# A minibinder against a bacterial PTS IIB subunit, mutation by mutation

The starting design was a helical minibinder of 91 residues, sitting with its first two helices against the lactose/cellobiose-specific IIB subunit of a bacterial phosphotransferase system (PTS). All structures and outcomes described here were computed from a structural model, so they are plausible predictions that no experiment has checked.

Target sequence: MEVKIMKILLVCSGGMSSAIVAKALQDAGTKEGLDIQVDECGTQAFAEKVKEDYQISLVAPQIRHRYDVLKASADEAGVPCLLIKPQGYTPLGGPKLLQQIKEELEI

Starting binder sequence: SLHYFNPAVFFLLGLQQDFLQDYNLKDPKEVEKAFDELDQLVDTMIEGDDSKEAKESKRIYLFQKKEIKKIIAAGITDAADAINEFMRRHV

A model of the two together, with the target as the first chain:
């Protein structure tokens, strides 16, 4: 079986909660044969980091007040950008976040 | 009386630090605004979930919020410092 790789950029203000969410998303992807690779960055680095080879960027809900600015940077780089729904930003929310990503990418 | 082996403890502390660092914690109005908005976020995260895990997560959050607000009121008004002080007292 061929494993499909999906590179994702998660922008957060840093810390432990984003790592837990990234792991939950990766686990959900593994169950579907999807190798999700998550890089994390802070809001200050995002405009440059998003220019790298990413399929989608994700904005953590606790920094939702910065979403418009971050999305503008992603749009300039040609990278889809979504604001993570709160239900997907939990230790058990990986499947919900993966579904949100699939909807954004129309896959 | 927090359960430090419960991943919800560290998840919720990280969530609070990430949220609070964008507010001026020296201003009591901003502190109240920050926690009012964070209350709504946490409630949305567990909406419709009646599990024991969701109820425990809410109790943990409420305890952390209460103690972090005390720490901020005592003059520790940097978000990371307030979270570190919480951990020093209760971790």
């Amino acid at each position: 079986m061929e494993v499909k790789i999906m590179k994702i950029l998660l922008v957060c203000s840093g810390g432990m909660s984003s790592a837990i969410v990234a792991k939950a998303l990766q686990d959900a992807g593994t169950k579907e044969g999807l190798d999700i690779q998550v890089d994390e960055c802070g809001t200050q680095a995002f405009a440059e980091k998003v220019k790298e080879d990413y399929q989608i960027s994700l904005v953590a809900p606790q920094i939702r007040h910065r979403y418009d600015v971050l999305k503008a940077s992603a749009d300039e780089a040609g990278v889809p950008c979504l604001l993570i729904k709160p239900q997907g930003y939990t230790p058990l929310g990986g499947p919900k976040l993966l579904q949100q990503i699939k909807e954004e990418l129309e896959i | 009386s927090l359960h430090y082996f419960n991943p919800a403890v560290f998840f919720l502390l990280g969530l609070q630090q990430d949220f609070l660092q964008d507010y001026n914690l020296k201003d009591p109005k901003e502190v109240e605004k920050a926690f009012d908005e964070l209350d709504q976020l946490v409630d949305t995260m567990i909406e419709g979930d009646d599990s024991k895990e969701a109820k425990e997560s809410k109790r943990i959050y409420l305890f952390q919020k209460k103690e972090i607000k005390k720490i901020i009121a005592a003059g520790i008004t940097d978000a990371a410092d307030a979270i570190n002080e919480f951990m020093r007292r209760h971790v």

On binder helix 1, Phe11 lay among target Ser17, Ile20, Tyr89, Thr90 and Pro91, while Leu15 and Phe19 leaned against target Gln62. Along the same helix, Asp18, Gln21 and Asp22 supplied polar contacts. From helix 2, Leu41, Thr44 and Met45 gathered around target Pro86.

## Round 1: Asp18 to Tyr

Changing binder Asp18 to Tyr seemed to hurt predicted binding. The aspartate had hydrogen-bonded to target Ser17 and Gln62 and, through its backbone, to Ser13. The variant could not be placed reliably, so its contacts were unknown, but a bulky ring probably suited this polar site poorly. The starting design remained the current lead.

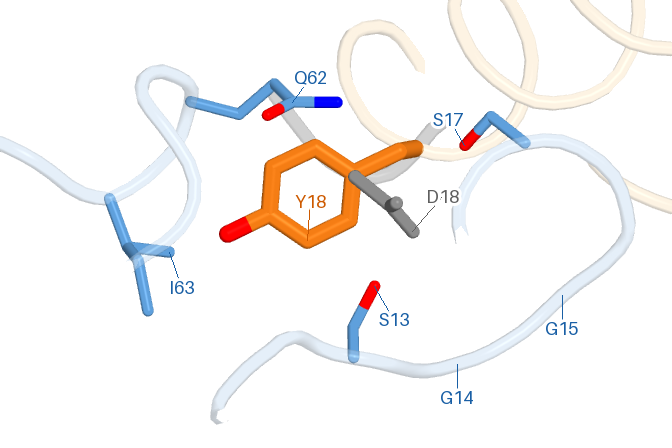
Binder Asp18 to Tyr, with the old side chain in gray, the new one in orange, and target residues including Ser13, Ser17 and Gln62 in blue. The close-ups each come from a single predicted structure, whose polar contacts are dashed; the description keeps to bonds found in a majority of the models.

## Round 2: Thr44 to His

Set against the current lead, the Thr44 to His variant was predicted to bind about equally well. Either residue on helix 2 rested against target Pro86 and made a backbone hydrogen bond to Gln87, so histidine added nothing new. Binder Leu15 and Asp18 lost their packing against target Gln62 at no evident cost. Threonine stayed.

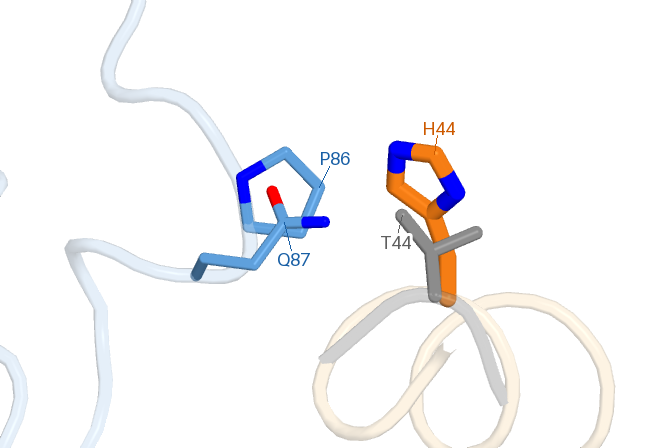
Binder Thr44 to His, beside target Pro86 and Gln87.

## Round 3: Asn84 to Glu

Had Asn84 to Glu been adopted, the target would have been held about as tightly, according to the model. This position on binder helix 4 made no lasting target contact with either side chain, leaving the new charge without a partner across the interface. The mutation was dropped.

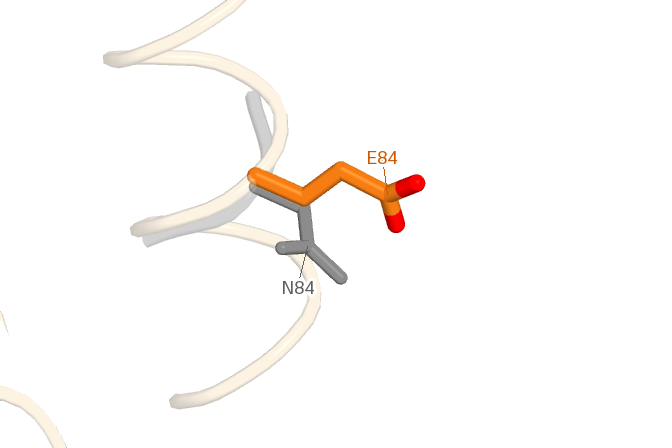
Binder Asn84 to Glu, with no target residue near enough to be drawn.

## Round 4: Phe19 to Asp

The Phe19 to Asp variant was computed to bind less tightly than the current lead. The ring on helix 1 had lain against target Gln62, whereas the aspartate variant settled into no trustworthy arrangement. Replacing a nonpolar group with another acid near binder Asp18 and Asp22 may have been unfavorable. Phenylalanine was retained.

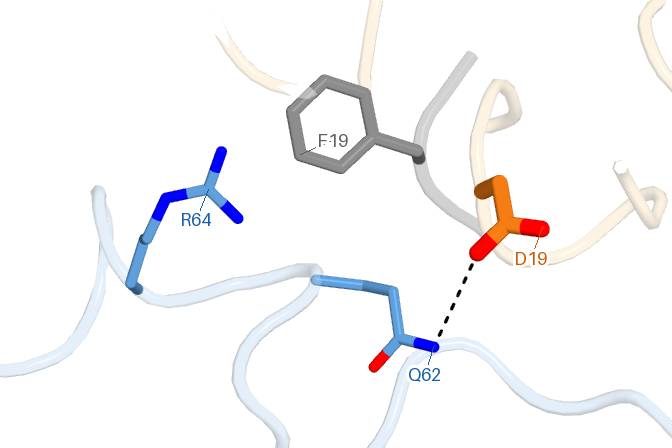
Binder Phe19 to Asp, near target Gln62 and Arg64.

## Round 5: Pro7 to Leu

In the model, Pro7 to Leu made the binder far stickier toward the target. Proline had only grazed target Ile20, and leucine packed against it properly. Binder Tyr4 and Glu53 also gained contact with target Leu92, although binder Asp18 lost its backbone hydrogen bond to Ser13. The benefit could have come from nonpolar packing or from freeing the start of helix 1 of proline's backbone constraints. This variant became the current lead.

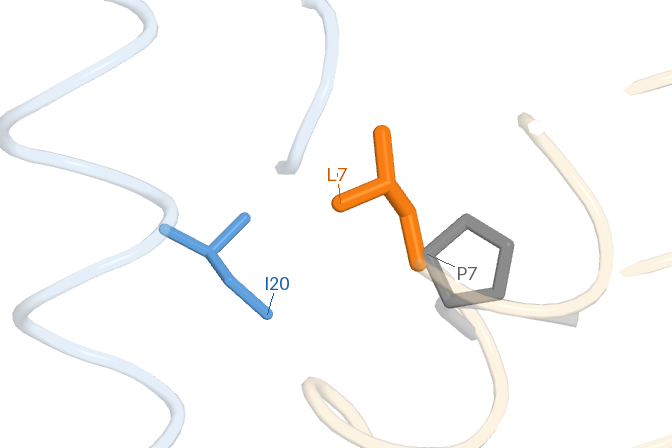
Binder Pro7 to Leu, next to target Ile20.

## Round 6: Tyr4 to Met

The Tyr4 to Met mutation appeared to harm modelled binding. Both side chains reached from helix 1 to target Leu92, but binder Glu53 lost its contact there. Binder Leu15, Asp18 and Asp22 picked up interactions with target Tyr89, Ser13 and Arg66, respectively, so the contacts alone did not explain the decline. Perhaps a flat ring covered Leu92 better than a flexible chain. Tyrosine was kept.

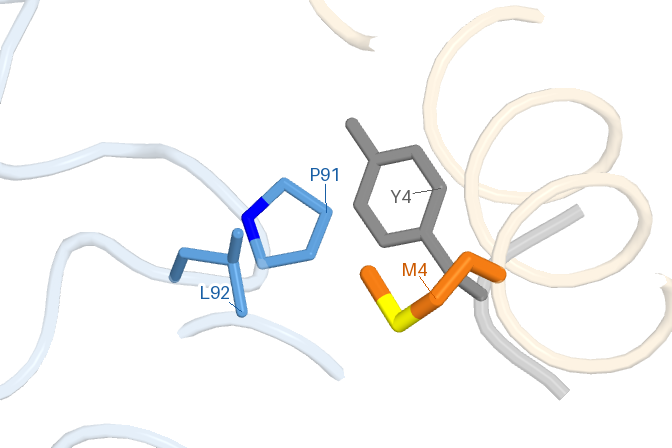
Binder Tyr4 to Met, alongside target Pro91 and Leu92.

## Round 7: Leu13 to Met

Between the Leu13 to Met variant and the current lead, predicted binding was much the same. Leucine on helix 1 had merely brushed target Met16, and methionine made no consistent contact, so there was apparently little to lose. The lead was unchanged.

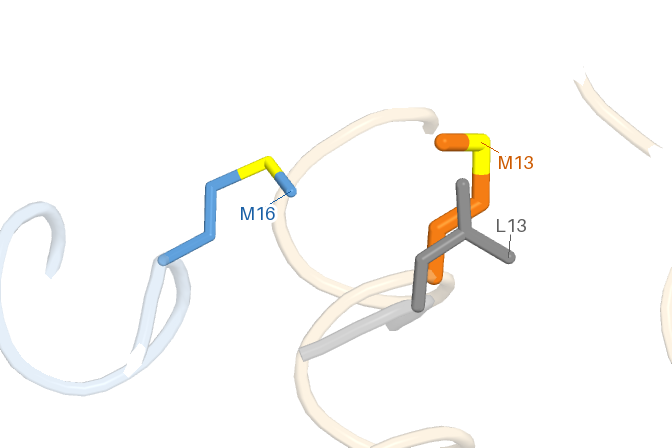
Binder Leu13 to Met, with target Met16.

## Round 8: Thr44 to Glu

With Thr44 to Glu in place, the target was expected to be held more tightly. Glutamate preserved the packing against target Pro86 and the backbone hydrogen bond to Gln87, and added a salt bridge to Arg64. Histidine had kept the old contacts without benefit, which pointed to the charge pair as the likely cause. The mutation was carried forward with Leu7.

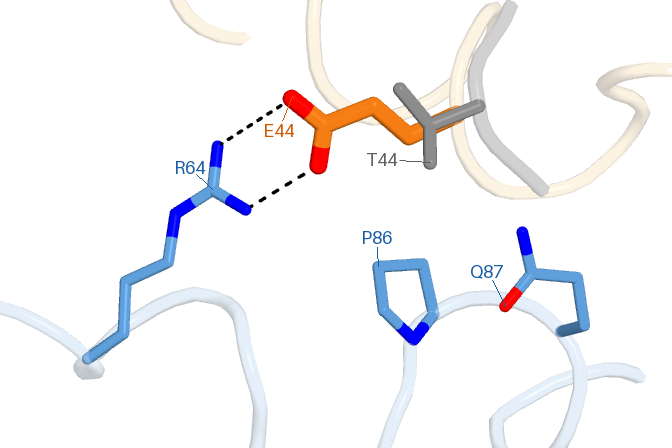
Binder Thr44 to Glu, among target Arg64, Pro86 and Gln87.

## Round 9: Phe10 to Tyr

The Phe10 to Tyr variant was modelled as binding about as tightly as the current lead. Phenylalanine on helix 1 had sat against target Met16, while tyrosine skimmed both Met16 and Ile20. Trading a closer contact for lighter ones seemed to even out, and phenylalanine stayed.

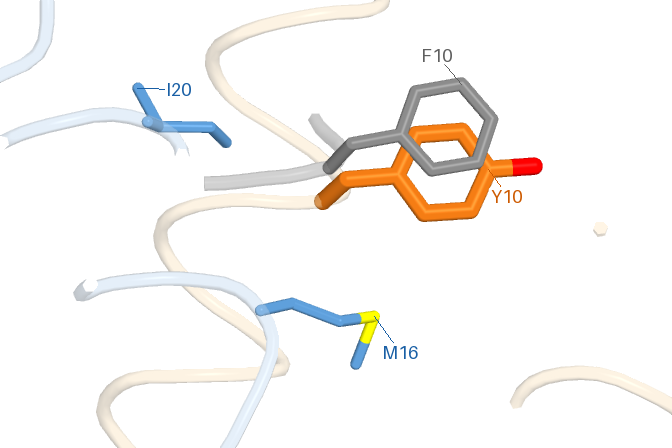
Binder Phe10 to Tyr, near target Met16 and Ile20.

## Round 10: Ser57 to Leu

Ser57 to Leu gave the binder a firmer predicted grip on the target. Serine on helix 3 had made no stable target contact, and leucine only just reached target Pro91, which hardly explained the gain. Being more nonpolar and more favorable to a helix, leucine may have steadied the binder's own fold. It joined the current lead.

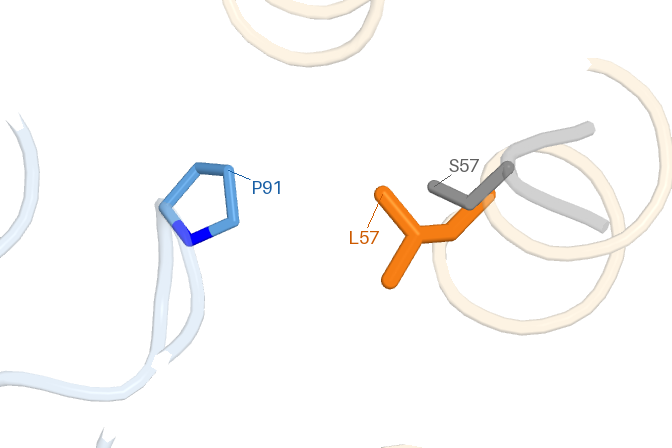
Binder Ser57 to Leu, with target Pro91.

## Round 11: Phe11 to Tyr, Gly14 to Ser and Phe19 to Tyr

Together, Phe11 to Tyr, Gly14 to Ser and Phe19 to Tyr seemed to weaken computed binding. All lay on helix 1. Tyr11 still met target Ser17, Ile20 and Pro91, but exchanged packing against Tyr89 and Thr90 for a hydrogen bond to the Tyr89 backbone. Ser14 pressed against target Met16 and Ser17, which glycine had scarcely reached, and hydrogen-bonded to their backbone. Tyr19 stayed against target Gln62, while binder Leu41 lost that contact.

The new hydrogen bonds may not have repaid the cost of taking hydroxyls out of water, though no single mutation could be blamed. None was kept.

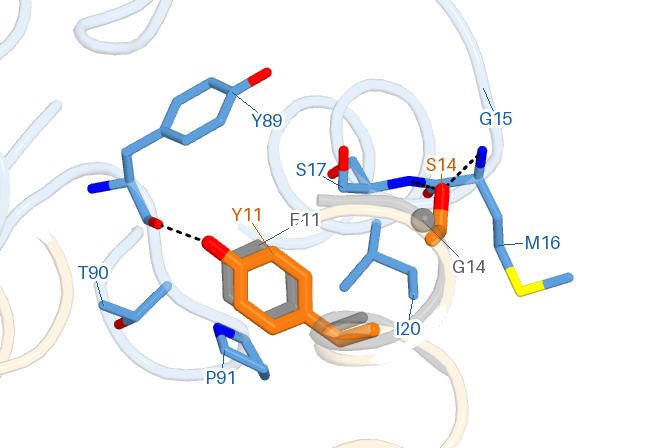
Binder Phe11 to Tyr and Gly14 to Ser, with target residues including Met16, Ser17, Ile20 and Tyr89.

## Round 12: Phe19 to Val, Asp78 to Asn and Ala82 to Ile

Compared with the current lead, the variant carrying Phe19 to Val, Asp78 to Asn and Ala82 to Ile was predicted to bind tighter. Valine made only glancing contact with target Gln62, where the ring had packed. Binder positions 78, in a loop, and 82, on helix 4, had no persistent target contact before or after. The contacts thus offered no explanation, and the credit could not be divided. All three were carried forward.

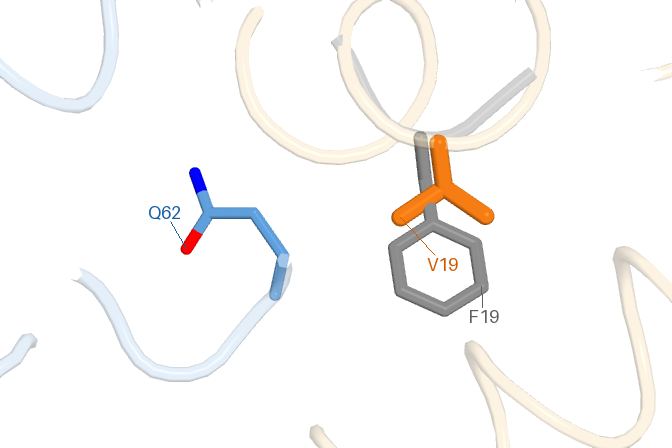
Binder Phe19 to Val, beside target Gln62.

## Round 13: Leu57 to Met

Adopting Leu57 to Met would have left the modelled hold on the target about the same. In this lead, leucine no longer touched the target consistently, and methionine only brushed target Thr90 and Pro91. That fitted a supporting role that either nonpolar side chain could fill. Leucine remained.

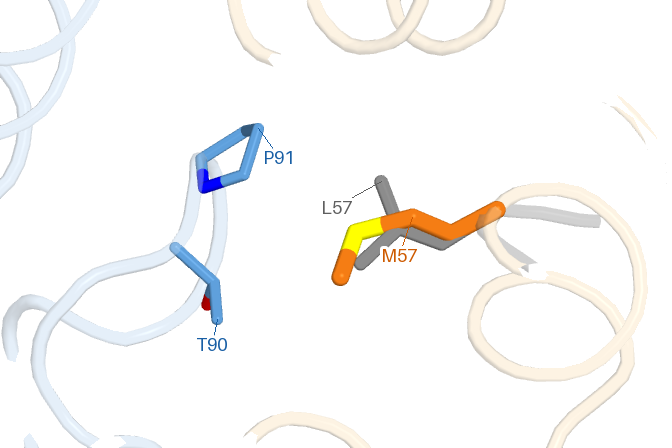
Binder Leu57 to Met, near target Thr90 and Pro91.

## Round 14: Gln17 to Lys, Gln21 to Glu and Leu57 to Phe

The variant combining Gln17 to Lys, Gln21 to Glu and Leu57 to Phe roughly matched the current lead in predicted affinity. On helix 1, position 17 still had no regular target partner, and position 21 still grazed target Ser13. Phe57 lightly touched target Pro91, against which binder Leu7 now packed. These peripheral sites looked tolerant, although opposing effects could have cancelled. The set was not adopted.

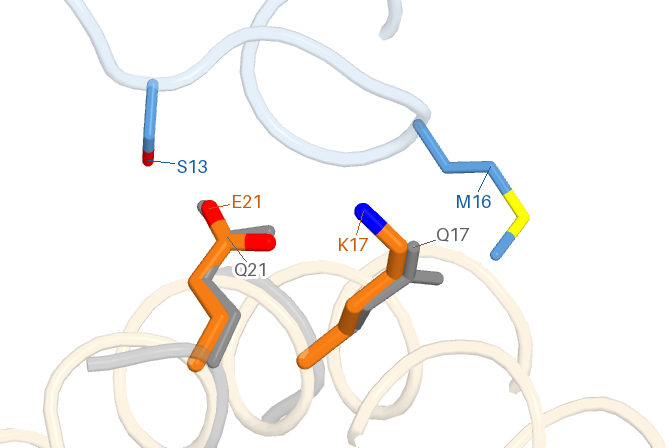
Binder Gln21 to Glu and Gln17 to Lys, with target Ser13 and Met16.

## Round 15: Leu41 to Val, Glu44 to Asp and Met45 to Val

In the model, Leu41 to Val, Glu44 to Asp and Met45 to Val left the binder far less sticky toward the target. Each shortened a side chain on helix 2. Val41 gave up target Pro61, Gln62 and Pro86 for a faint touch on Arg64. Asp44 retained target Pro86 and Gln87 but lost the salt bridge, and Val45 retained target Pro86 and Thr90 but lost Tyr89.

A new hydrogen bond from binder Asp18 to the backbone of target Gly14 did not compensate. This face probably needed the reach of longer side chains, though their separate contributions were unresolved. The lead stood.

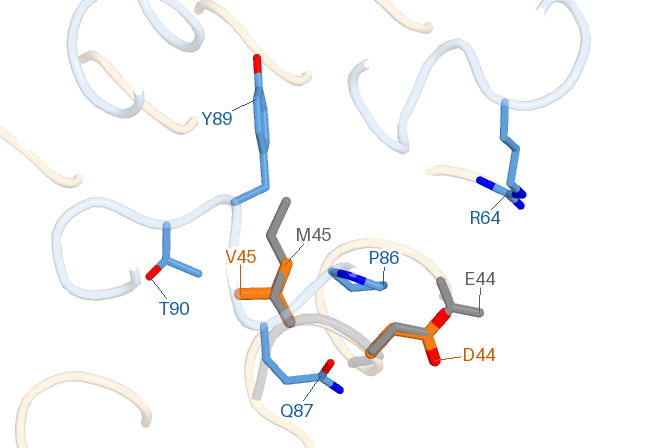
Binder Met45 to Val and Glu44 to Asp, facing target Arg64, Pro86, Gln87, Tyr89 and Thr90.

## Round 16: Leu7 to Asn

The Leu7 to Asn mutation seemed to do little to predicted binding. Leucine by now made only light contact with target Ile20 and Pro91, and asparagine did likewise. Since a polar residue served about as well, the large gain in round 5 probably owed more to removing proline than to nonpolar packing. Leucine was kept.

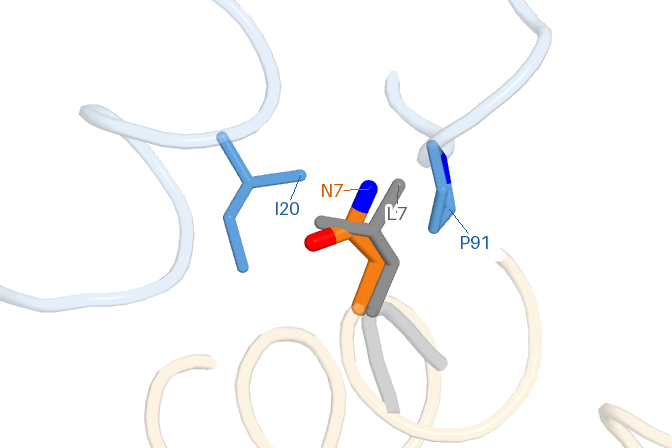
Binder Leu7 to Asn, next to target Ile20 and Pro91.

## The resulting design and what the target wants

The best design overall was the lead from round 12, which ranked far above the start in predicted binding. It carried Pro7 to Leu, Phe19 to Val, Thr44 to Glu, Ser57 to Leu, Asp78 to Asn and Ala82 to Ile, and its interface was modelled with confidence.

Final binder sequence: SLHYFNLAVFFLLGLQQDVLQDYNLKDPKEVEKAFDELDQLVDEMIEGDDSKEAKELKRIYLFQKKEIKKIIAAGITNAADIINEFMRRHV

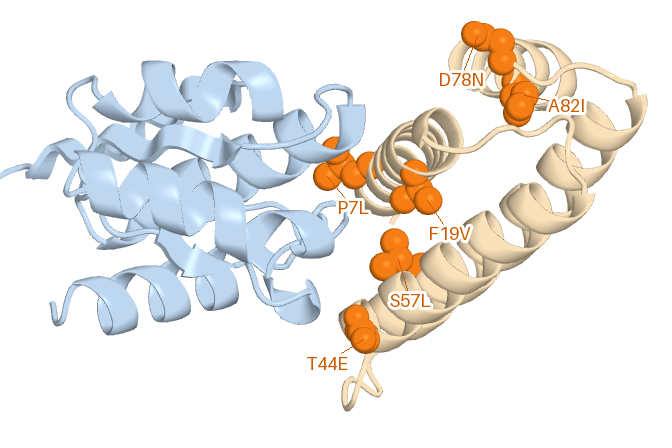
The whole final complex, with the target in pale blue, the binder in pale orange, and side chains that differ from the start as orange spheres.

The predictions favored a largely nonpolar face with well-placed acids. On helix 1, that meant Phe11 among target Ser17, Ile20, Val21 and the Tyr89 to Pro91 loop, with Phe10 against target Met16 and Leu15 against Gln62. Binder Tyr4, preferred over methionine, joined Glu53 at target Leu92, while the small acid Asp18 hydrogen-bonded to target Ser17 and Gln62. On helix 2, they favored long nonpolar side chains at 41 and 45 around target Pro86, and glutamate at 44 to reach target Arg64. A sizeable nonpolar residue at binder position 57 also appeared useful despite little direct contact.

They argued against proline at binder position 7, tyrosine at 18 and aspartate at 19, against adding hydroxyls at 11, 14 and 19 together, and strongly against shortening 41, 44 and 45 at once.